The target is the uncharacterized protein MJ0572 from Methanocaldococcus jannaschii.

Target sequence: MDENIKKAEYYYKKGVEVGNKGDVEKALEYFNKAIELNPFYRDAWFNKALALRILGRYEEARECFFRGLAVEKHLTHKKYNSDDEK

Starting antibody Fv, numbered sequentially along each chain: VH: QVQLQQSGPRLVRPSQTLSLTCAISGDSIKNPLYAWSWIRQSPSRGLEWLGRTYGQDPGSNDYAVSVKSRITVNPDTSRNQFTLQLNSVTPEDTALYYCARGRFLFSSGGSYFDYWGQGTLVTVSS VL: QSALTQPASVSGSPGQSITISCTGTSSDIGNYNYVSWYQQHPDKAPKVLLYEVSKRPSGVSSRFSGSKSGNTASLTISGLQAEDQADYHCSSYASGIYLVFGGGTKLTVL

Computed backbone of the complex, before any changes:
Amino acid sequence: MDENIKKAEYYYKKGVEVGNKGDVEKALEYFNKAIELNPFYRDAWFNKALALRILGRYEEARECFFRGLAVEKHLTHKKYNSDDEK
Amino acid sequence: QVQLQQSGPRLVRPSQTLSLTCAISGDSIKNPLYAWSWIRQSPSRGLEWLGRTYGQDPGSNDYAVSVKSRITVNPDTSRNQFTLQLNSVTPEDTALYYCARGRFLFSSGGSYFDYWGQGTLVTVSS
Amino acid sequence: QSALTQPASVSGSPGQSITISCTGTSSDIGNYNYVSWYQQHPDKAPKVLLYEVSKRPSGVSSRFSGSKSGNTASLTISGLQAEDQADYHCSSYASGIYLVFGGGTKLTVL
């Protein structure tokens, strides 16, 4: 729904804000909330991976990065198929 | 003030290993907001990113696909420096090599380099 | 193996505005807002001018501005000055965590 997408964007932006001020633990919490509301939020997955890497949780970071890539492939696949239909 | 000082040999024979060092002053290689990259420049390929280290976990290093089988970037936290090793070099590896600090901001993804070394021209020739 | 396409050269007269393009694909410029621009004078290392398409680091003149439309990013230099004569490189995040550069553009002032 549009409201969940808007809420996910709000939490993502809050995560970016607090993370850039140095509160990486709280940034991680905000990125998790954004992903909960929108599991296809590519940038939230990539920034969650960055937060985890800064916190030293490297295997979890790799997992989140691959989830972000999976979302990206879906977006690219949809664009390619749309172009083919036209 | 952050400075990156490069050192290493400027002539390497084919099939040997190219080794360069980048010494960091004014910041710590362990700073979690940055990654540390090697980039090279040649007339035929322009600027080419080779790889990066995150300082504290070499297993998390990222390498460009074109060199992944031959490259190692080694952080040395005790000396506050990092090295490039590029194995089995050919004349195609002749280039001006730079080290650079990559700024990680949330939303930026480590997408730009704010401090660069002075550059080292490495020639691969018999 | 440049993934991003830039014109080989551009020129302009002092006081004019010029624009340098950087064209990629949906898998780099199109899908990401992580385009950066670098200025490189002869025998010098590149210096960042812009990041995240249009953001300027502290100390970079407001004469440098950036934009993106689709798969093309643009660097605009207004009020062209002699010291702007240099090579200009774009870069972007490409599929995953890898970085790619454009082939570079030589700007000649007059």
């Amino acid at each position: 729904m549009d409201e969940n997408i808007k809420k996910a964007e709000y939490y993502y932006k809050k995560g970016v804000e607090v993370g850039n001020k140095g509160d990486v633990e709280k940034a991680l919490e905000y990125f998790n909330k954004a992903i909960e509301l929108n599991p296809f939020y590519r940038d939230a997955w990539f920034n969650k991976a960055l937060a985890l890497r800064i916190l030293g949780r490297y295997e979890e970071a790799r997992e989140c990065f691959f989830r972000g890539l999976a979302v990206e492939k879906h977006l690219t696949h949809k664009k390619y198929n749309s172009d083919d239909e036209k | 003030q952050v400075q990156l000082q490069q050192s290493g040999p400027r002539l390497v024979r084919p099939s040997q290993t190219l080794s360069l060092t980048c010494a960091i002053s004014g910041d710590s290689i362990k700073n979690p907001l940055y990654a540390w990259s090697w980039i090279r420049q040649s007339p035929s390929r322009g600027l080419e990113w080779l790889g990066r280290t995150y300082g504290q976990d070499p297993g998390s290093n990222d390498y460009a696909v074109s060199v992944k089988s031959r490259i190692t970037v080694n952080p040395d936290t005790s000396r506050n420096q990092f090295t490039l090793q590029l194995n089995s070099v050919t004349p195609e590896d002749t280039a001006l090599y730079y080290c650079a600090r990559g700024r990680f901001l949330f939303s930026s993804g480590g997408s730009y380099f704010d401090y660069w070394g002075q550059g080292t021209l490495v020639t691969v020739s018999s | 193996q440049s993934a991003l396409t830039q014109p080989a050269s551009v020129s302009g007269s002092p006081g004019q505005s010029i624009t340098i393009s950087c064209t990629g694909t949906s898998s780099d410029i199109g899908n990401y807002n992580y385009v950066s621009w670098y200025q490189q004078h002869p025998d010098k290392a590149p210096k960042v001018l812009l990041y995240e398409v249009s953001k300027r680091p502290s100390g970079v003149s407001s004469r440098f501005s950036g934009s993106k439309s689709g798969n093309t990013a643009s660097l605009t230099i207004s009020g062209l000055q002699a010291e702007d004569q240099a090579d200009y490189h774009c870069s972007s995040y490409a599929s995953g965590i890898y970085l790619v550069f454009g082939g570079g553009t030589k700007l000649t002032v007059l």

All structures and binding outcomes here are computed predictions, with nothing measured experimentally.

## Trial 1

VH P32L + VH G109V + VL S95R performs on a par with the starting design in silico. The replacements fall in CDR-H1, CDR-H3 and CDR-L3. Neither design is placed reliably on the target, so there are no contacts to compare. The start remains the current lead.

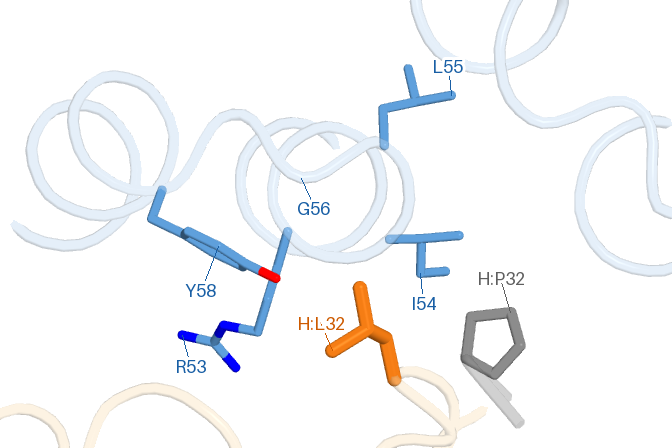
VH P32L near target R53, I54 and Y58, with the old side chain gray, the new one orange and target residues blue. Each close-up shows one of several predicted models, with close polar atoms joined by dashes; the discussion ignores those that don't recur across predictions.

## Trial 2

VH L105N + VL S95R leaves the prediction about level. A polar amide replaces leucine in CDR-H3 and CDR-L3 gains a positive charge, but the binding mode stays undefined. Neither replacement is kept.

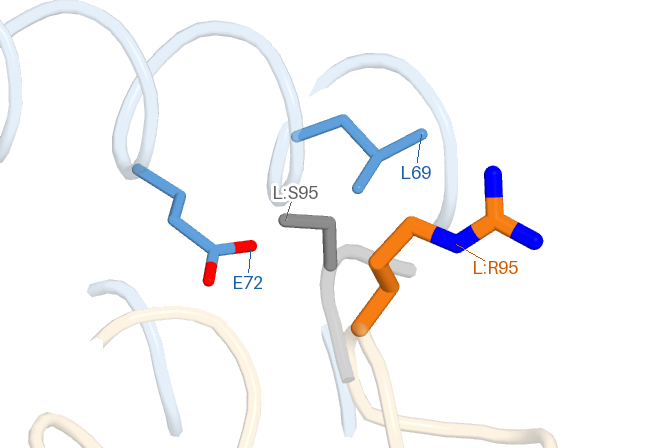
VL S95R with target L69 and E72.

## Trial 3

VH R103K + VL S95R outperforms the start in silico and becomes the current lead. The complex now has a credible pose, yet neither VH K103 in CDR-H3 nor VL R95 contacts the target consistently, so the contacts do not explain the gain. VL S95R brings no gain with its earlier partners, which hints at a role for the lysine or the combination.

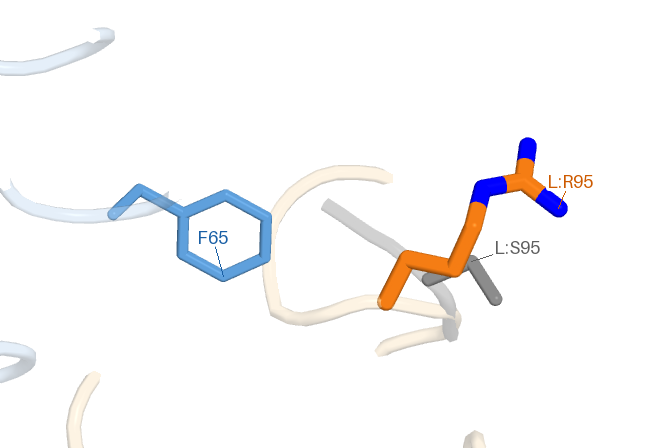
VL S95R near target F65, with the old binder superposed on the new pose.

## Trial 4

With VH S60P + VL N31E, the design underperforms the current lead in silico. In the lead, VH S60 in CDR-H2 grazes target R53 and Y58, while the backbone of VL N31 in CDR-L1 hydrogen bonds to target R42. The variant has no dependable placement. Proline may restrict its loop, or the added charge may disturb CDR-L1.

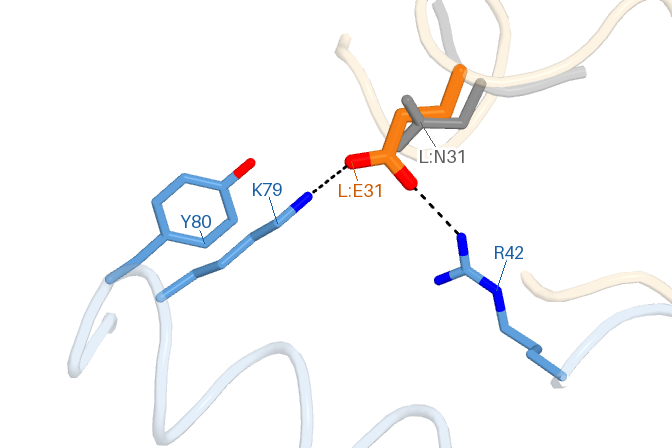
VL N31E with target R42, K79 and Y80, the old binder overlaid on the new pose.

## Trial 5

VH F106L + VL R95G underperforms by a wide margin in silico. VH F106 in CDR-H3 nestles among target V16, G19, N20, V24, F31, N47, L50, A51 and I54, and its backbone hydrogen bonds to N20. After the replacements, the pose is uncertain. Leucine may underfill this largely hydrophobic pocket, though glycine could also loosen CDR-L3.

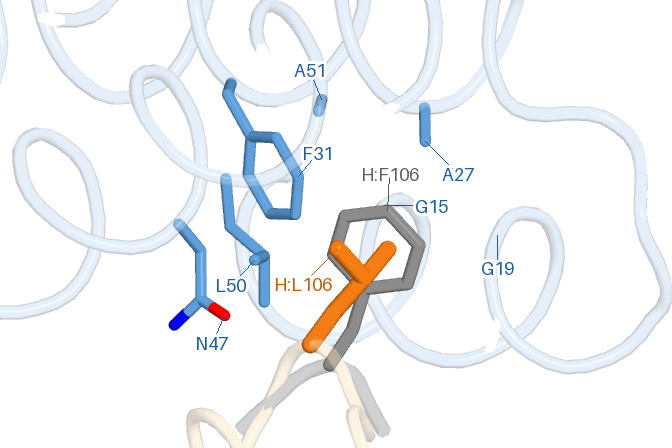
VH F106L among target G19, F31, N47, L50 and A51.

## Trial 6

VH Y54D + VH F106K underperforms the current lead in silico. The pair removes the CDR-H2 ring resting against target R53 and the ring in the pocket, and no clear binding mode remains. Charged groups are costly to bury and probably substitute poorly for aromatic packing.

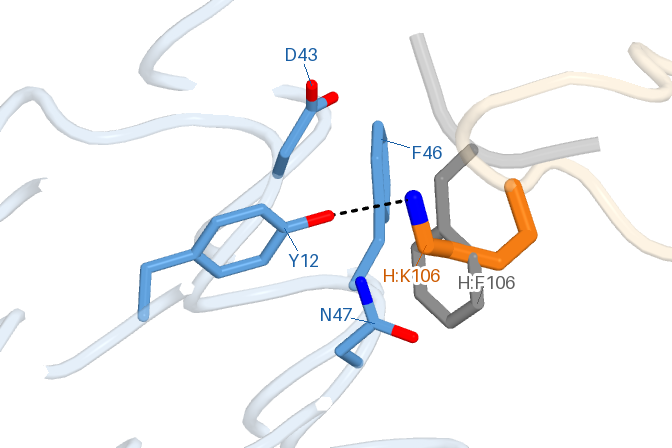
VH F106K with target Y12, D43, F46 and N47, the old binder overlaid on the new pose.

## Trial 7

VH D57N + VH F104I + VL N31S greatly outperforms the current lead in silico, and all three replacements carry forward. In CDR-H2, VH D57 has no lasting contact, whereas N57 lies against target loop residue G56 and hydrogen bonds to its backbone. An amide can donate a hydrogen bond, which a carboxylate cannot.

In CDR-H3, VH F104 meets only target L50, while the branched I104 reaches both L50 and I54 on the same helical face. VL S31 gives up the backbone bond to target R42 and only brushes it. Elsewhere, VH P32, L33 and Y54 gain packing against target G22, K21 and I54, respectively. The credit belongs to the set as a whole.

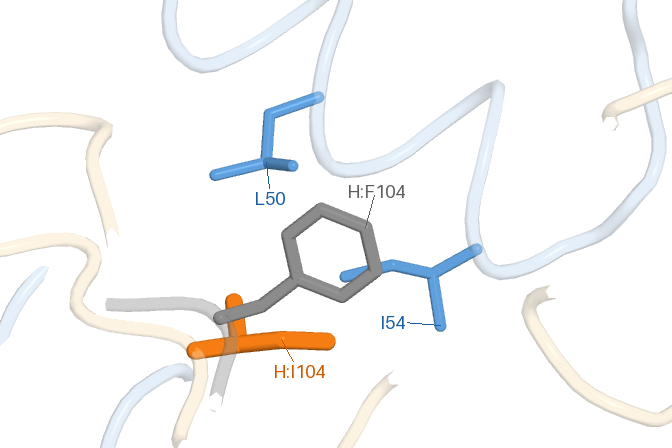
VH F104I beside target L50 and I54.

## Trial 8

The double reversion VH N57D + VL S31N underperforms heavily in silico. VH D57 leaves target G56 for Y58, and the packing just gained by VH P32, L33 and Y54 disappears. VL N31 hydrogen bonds to target R42 and K79, and VH Y54 and S60 to target R53, but these bonds do not compensate. VH F104I is still present, so the lead's advantage appears to require VH N57, VL S31 or both.

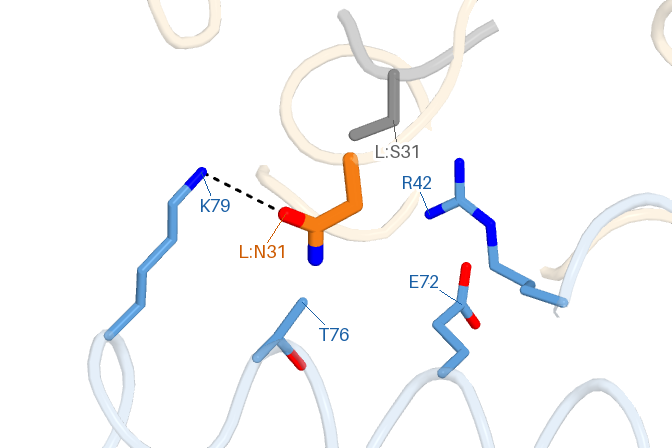
VL S31N with target R42, E72, T76 and K79.

## Trial 9

In silico, VH Y54F + VH F106L strongly underperforms the current lead. One replacement removes the hydroxyl from the ring against target R53 and I54, and the other shrinks the pocket residue. Both are conservative, yet the pose becomes unreliable. As in trial 5, hydrophobicity alone may be insufficient at VH 106.

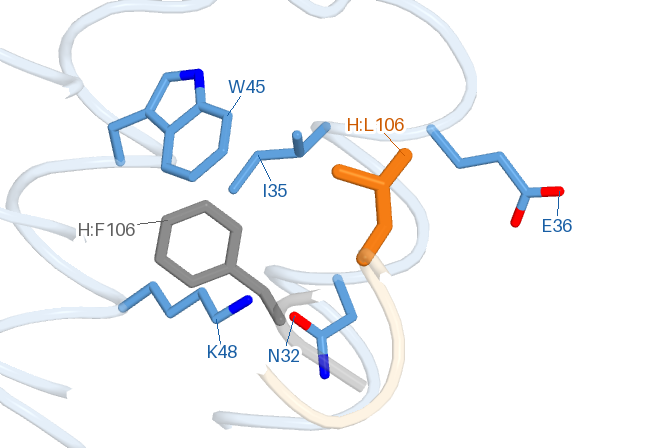
VH F106L with target I35, W45 and K48, the old binder superposed on the new pose.

## Trial 10

VH G59L + VH F106N + VH S107R underperforms severely in silico. In the lead, VH G59 in CDR-H2 skims target Y58, and VH S107 in CDR-H3 skims target V16 and N20. The variant cannot be placed with confidence. A small amide probably suits the pocket poorly, and the two enlarged side chains may add crowding.

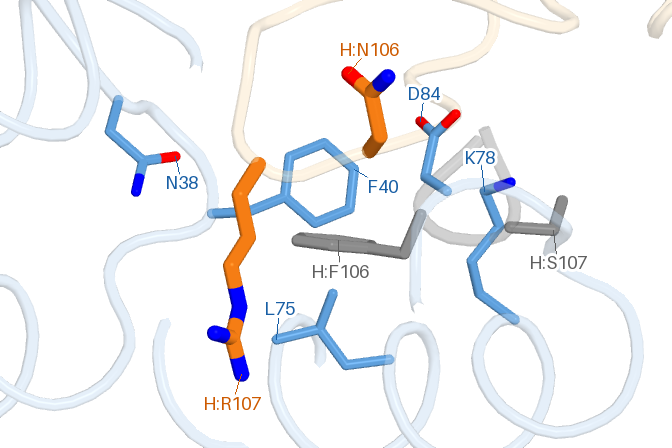
VH F106N + VH S107R with target N38, F40 and L75, the old binder overlaid on the new pose.

## Trial 11

The design with VH G59W + VH F106Q greatly underperforms in silico. No trustworthy pose remains. Glutamine lacks the flat nonpolar face that VH F106 offers target F31 and L50, and tryptophan may not fit where glycine sits in CDR-H2.

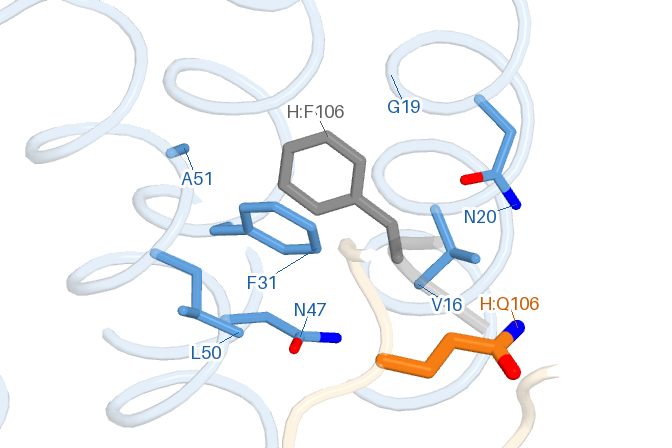
VH F106Q among target V16, F31, N47 and L50.

## Trial 12

VH L105Y + VL R95T underperforms the current lead by a large margin in silico. Tyrosine, like leucine, only grazes target N20 and L50, while threonine loses arginine's light touch on target F65. VH I104 leaves target L50, and hydrogen bonds vanish between VH F106 and target N47 and between VL Y32 and target E72. VH R52 also approaches the like-charged target R53. These indirect changes may explain the loss.

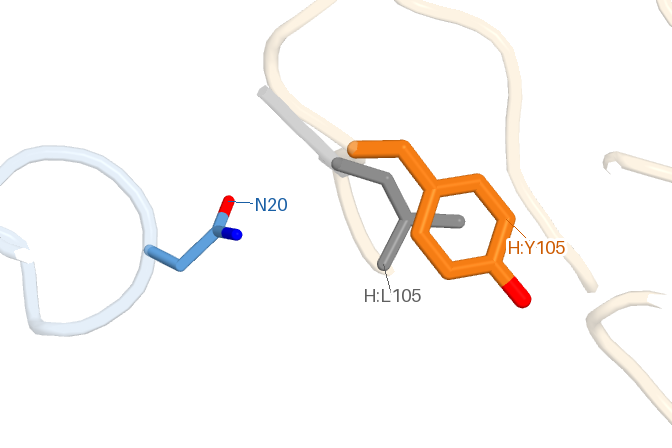
VH L105Y beside target N20.

## Trial 13

VH Y54W + VH G109I + VL R95E markedly underperforms in silico. In the lead, VH Y54 lies against target R53 and I54, VH G109 brushes target N47 and L50, and VL R95 brushes target F65. With two larger side chains and a reversed charge, the placement is too uncertain to identify a cause.

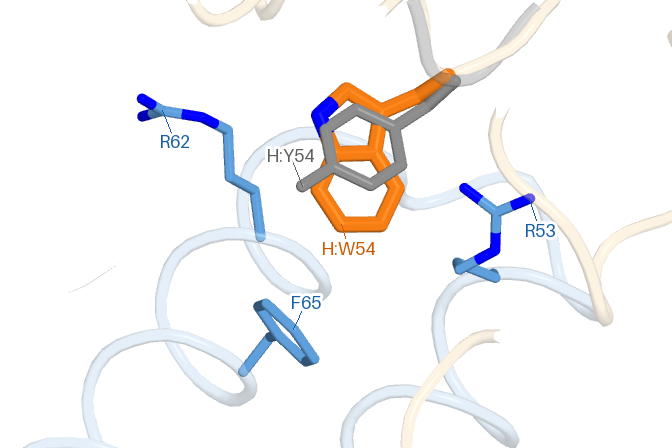
VH Y54W with target R53, R62 and F65, the old binder superposed on the new pose.

## Trial 14

With VH L33H + VL I97Y, the design underperforms sharply in silico. Histidine trades leucine's packing on target G22 for hydrogen bonds to the backbone of target N20 and K21. In CDR-L3, tyrosine keeps target F65, adds F46 and R53, and bonds to the F46 backbone. However, VH P32 loses target G22, VH I104 loses target L50, and VL Y32 loses its bond to target E72. The new contacts seem to come at the expense of the existing fit.

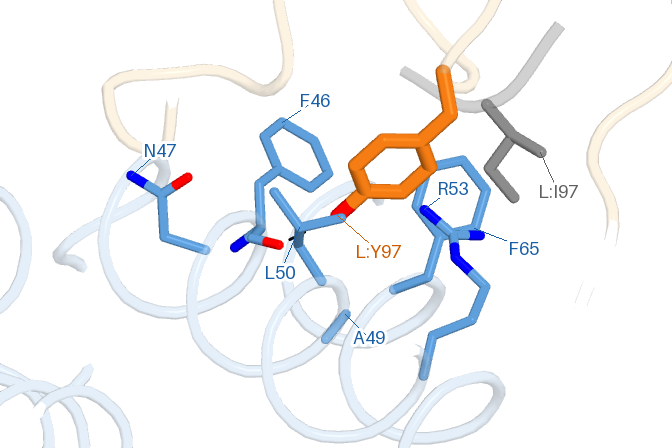
VL I97Y with target F46, L50, R53 and F65.

## Trial 15

VH P32Y + VH L33N roughly matches the current lead in silico and is not kept. VH Y32 reaches target V24, I54 and L55 in place of proline's contact with G22. VH N33 exchanges packing on target K21 and G22 for a hydrogen bond to the G22 backbone. This stretch of CDR-H1 appears to accept either arrangement.

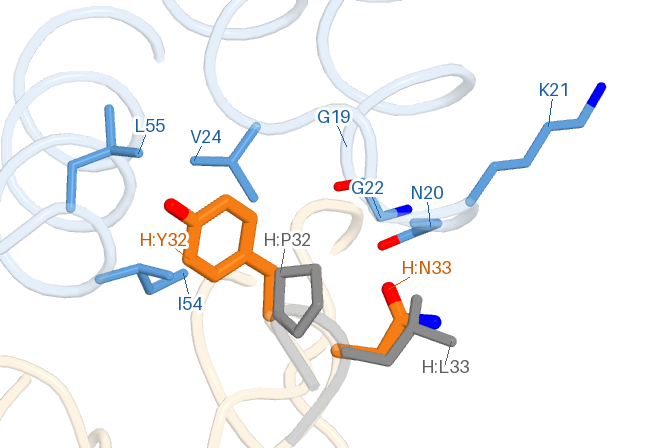
VH P32Y + VH L33N near target K21, G22, V24, I54 and L55.

## Trial 16

VH I104F + VH F106S heavily underperforms the current lead in silico. Phenylalanine returns where isoleucine meets target L50 and I54, the pocket residue shrinks to serine, and the pose is no longer well defined. A ring at VH 104 apparently cannot stand in for one at VH 106.

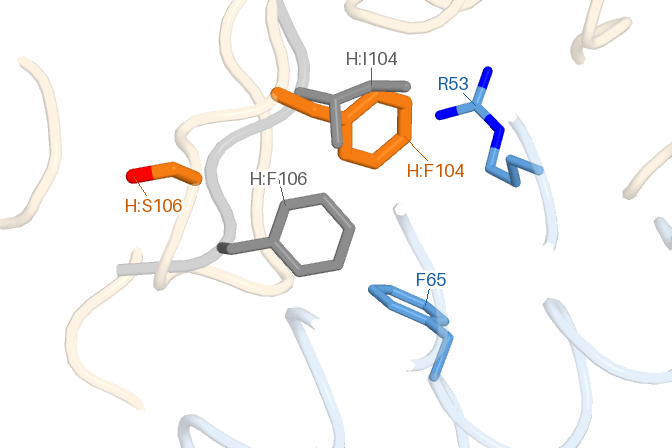
VH I104F + VH F106S with target R53 and F65, the old binder overlaid on the new pose.

## Trial 17

VH S107G + VH G109V outperforms the current lead in silico and takes its place. VH S107 only skims target V16 and N20, whereas the G107 backbone hydrogen bonds to target Y12 and N47, and VH F106 gives up its own bond to N47. VH V109 turns glycine's faint contact into packing against target F46, N47 and L50.

Glycine's flexibility may orient the backbone while valine fills space along the helix. The pair is not separated here, and VH G109V brings no gain among the replacements of trial 1, so context may matter.

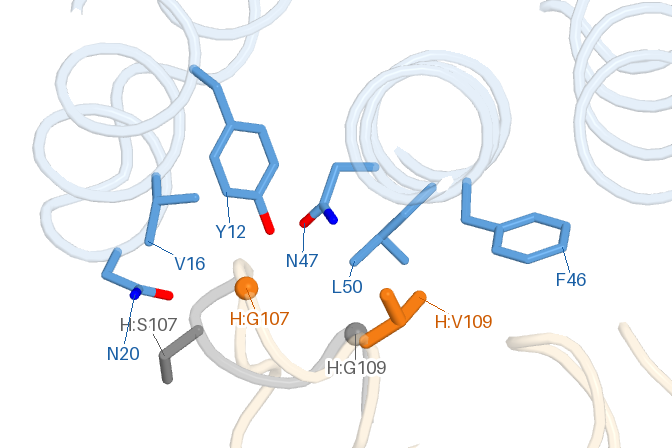
VH S107G + VH G109V with target Y12, F46, N47 and L50.

## Trial 18

In silico, VH I104H + VL R95Y underperforms by a wide margin. The current lead sets VH I104 against target I54 and VL R95 against target F65, while the variant has no convincing pose. Polar histidine may match the aliphatic patch poorly, and tyrosine may not reproduce arginine's flexible reach.

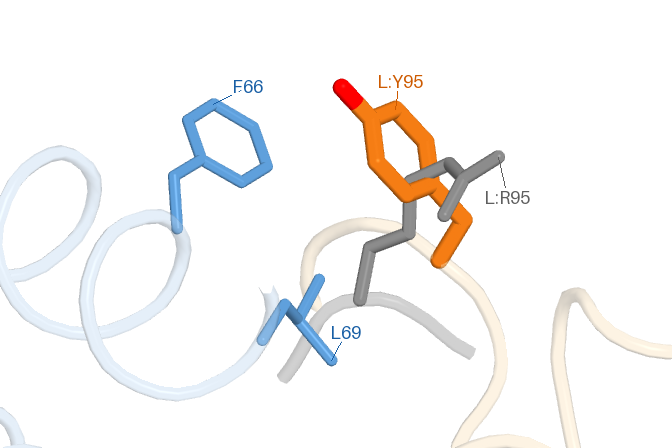
VL R95Y with target F66 and L69, the old binder superposed on the new pose.

## Trial 19

VH Q56K + VH L105N greatly underperforms the current lead in silico. In CDR-H2, lysine extends glutamine's glancing contact with target I54 to L55 and G56. Asparagine, like leucine, only brushes target N20 and L50. These local contacts explain little. The cost may lie elsewhere, as VH L33 leaves target K21, VL Y32 leaves target F46, and VL S31 loses the backbone bond to target R42 that it makes in the current lead.

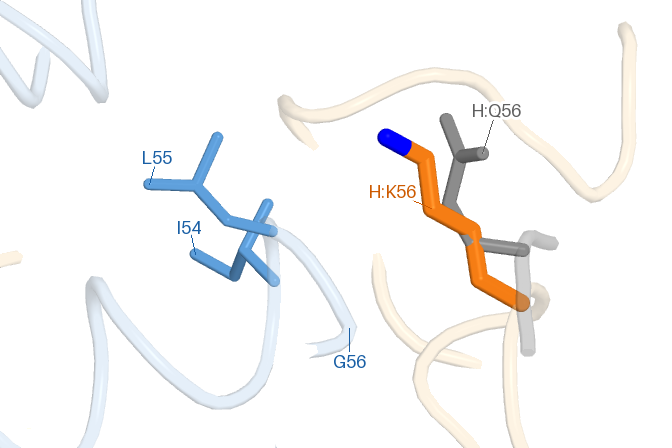
VH Q56K near target I54, L55 and G56.

## What the predictions favor

The best design comes from trial 17 and far outperforms the start in silico. It carries VH D57N + VH R103K + VH F104I + VH S107G + VH G109V + VL N31S + VL S95R.

Final sequence: VH: QVQLQQSGPRLVRPSQTLSLTCAISGDSIKNPLYAWSWIRQSPSRGLEWLGRTYGQNPGSNDYAVSVKSRITVNPDTSRNQFTLQLNSVTPEDTALYYCARGKILFGSVGSYFDYWGQGTLVTVSS VL: QSALTQPASVSGSPGQSITISCTGTSSDIGSYNYVSWYQQHPDKAPKVLLYEVSKRPSGVSSRFSGSKSGNTASLTISGLQAEDQADYHCSSYARGIYLVFGGGTKLTVL

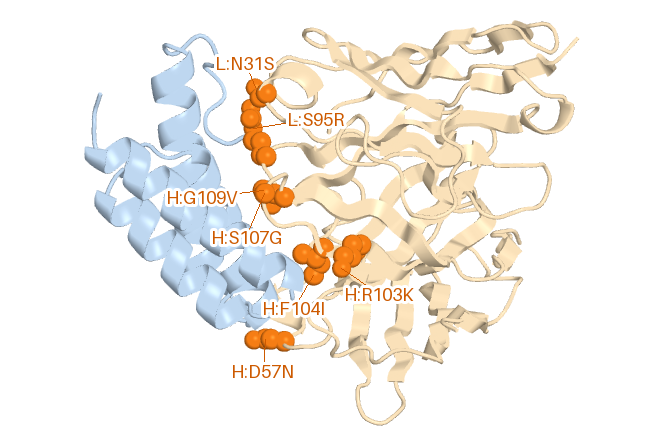
The whole final complex, with the target pale blue, the binder pale orange and side chains that differ from the start as orange spheres.

The predictions favor a CDR-H3 that puts phenylalanine at VH 106 into the pocket lined by target V16, G19, V24, F31, N47, L50, A51 and I54. Around it, they favor compact branched side chains, with VH I104 on target I54 and VH V109 on target F46, N47 and L50. Glycine at VH 107 supplies backbone bonds to target Y12 and N47.

At the rim, the neutral pair VH N57 and VL S31 is preferred to the original aspartate and asparagine. Nonpolar VH P32 and L33 cover target G22 and K21, although a tyrosine and asparagine pair does about as well. VH Y54 rests on target I54, while target R53 takes a salt bridge from framework VH D62 and a hydrogen bond to its backbone from VH S60. The VL S31 backbone bonds to target R42, VL Y32 engages target F46 and E72, and VL R95 lies against target F65.

The predictions argue most consistently against replacing VH F106: every design that does so loses its reliable pose, though each also carries another replacement. Combinations that alter VH Y54 or VL R95 also fare poorly, as do those that change the lightly contacting VH L105 once a pose exists. Extra hydrogen bonds at the rim bring no predicted gain when established packing is lost with them.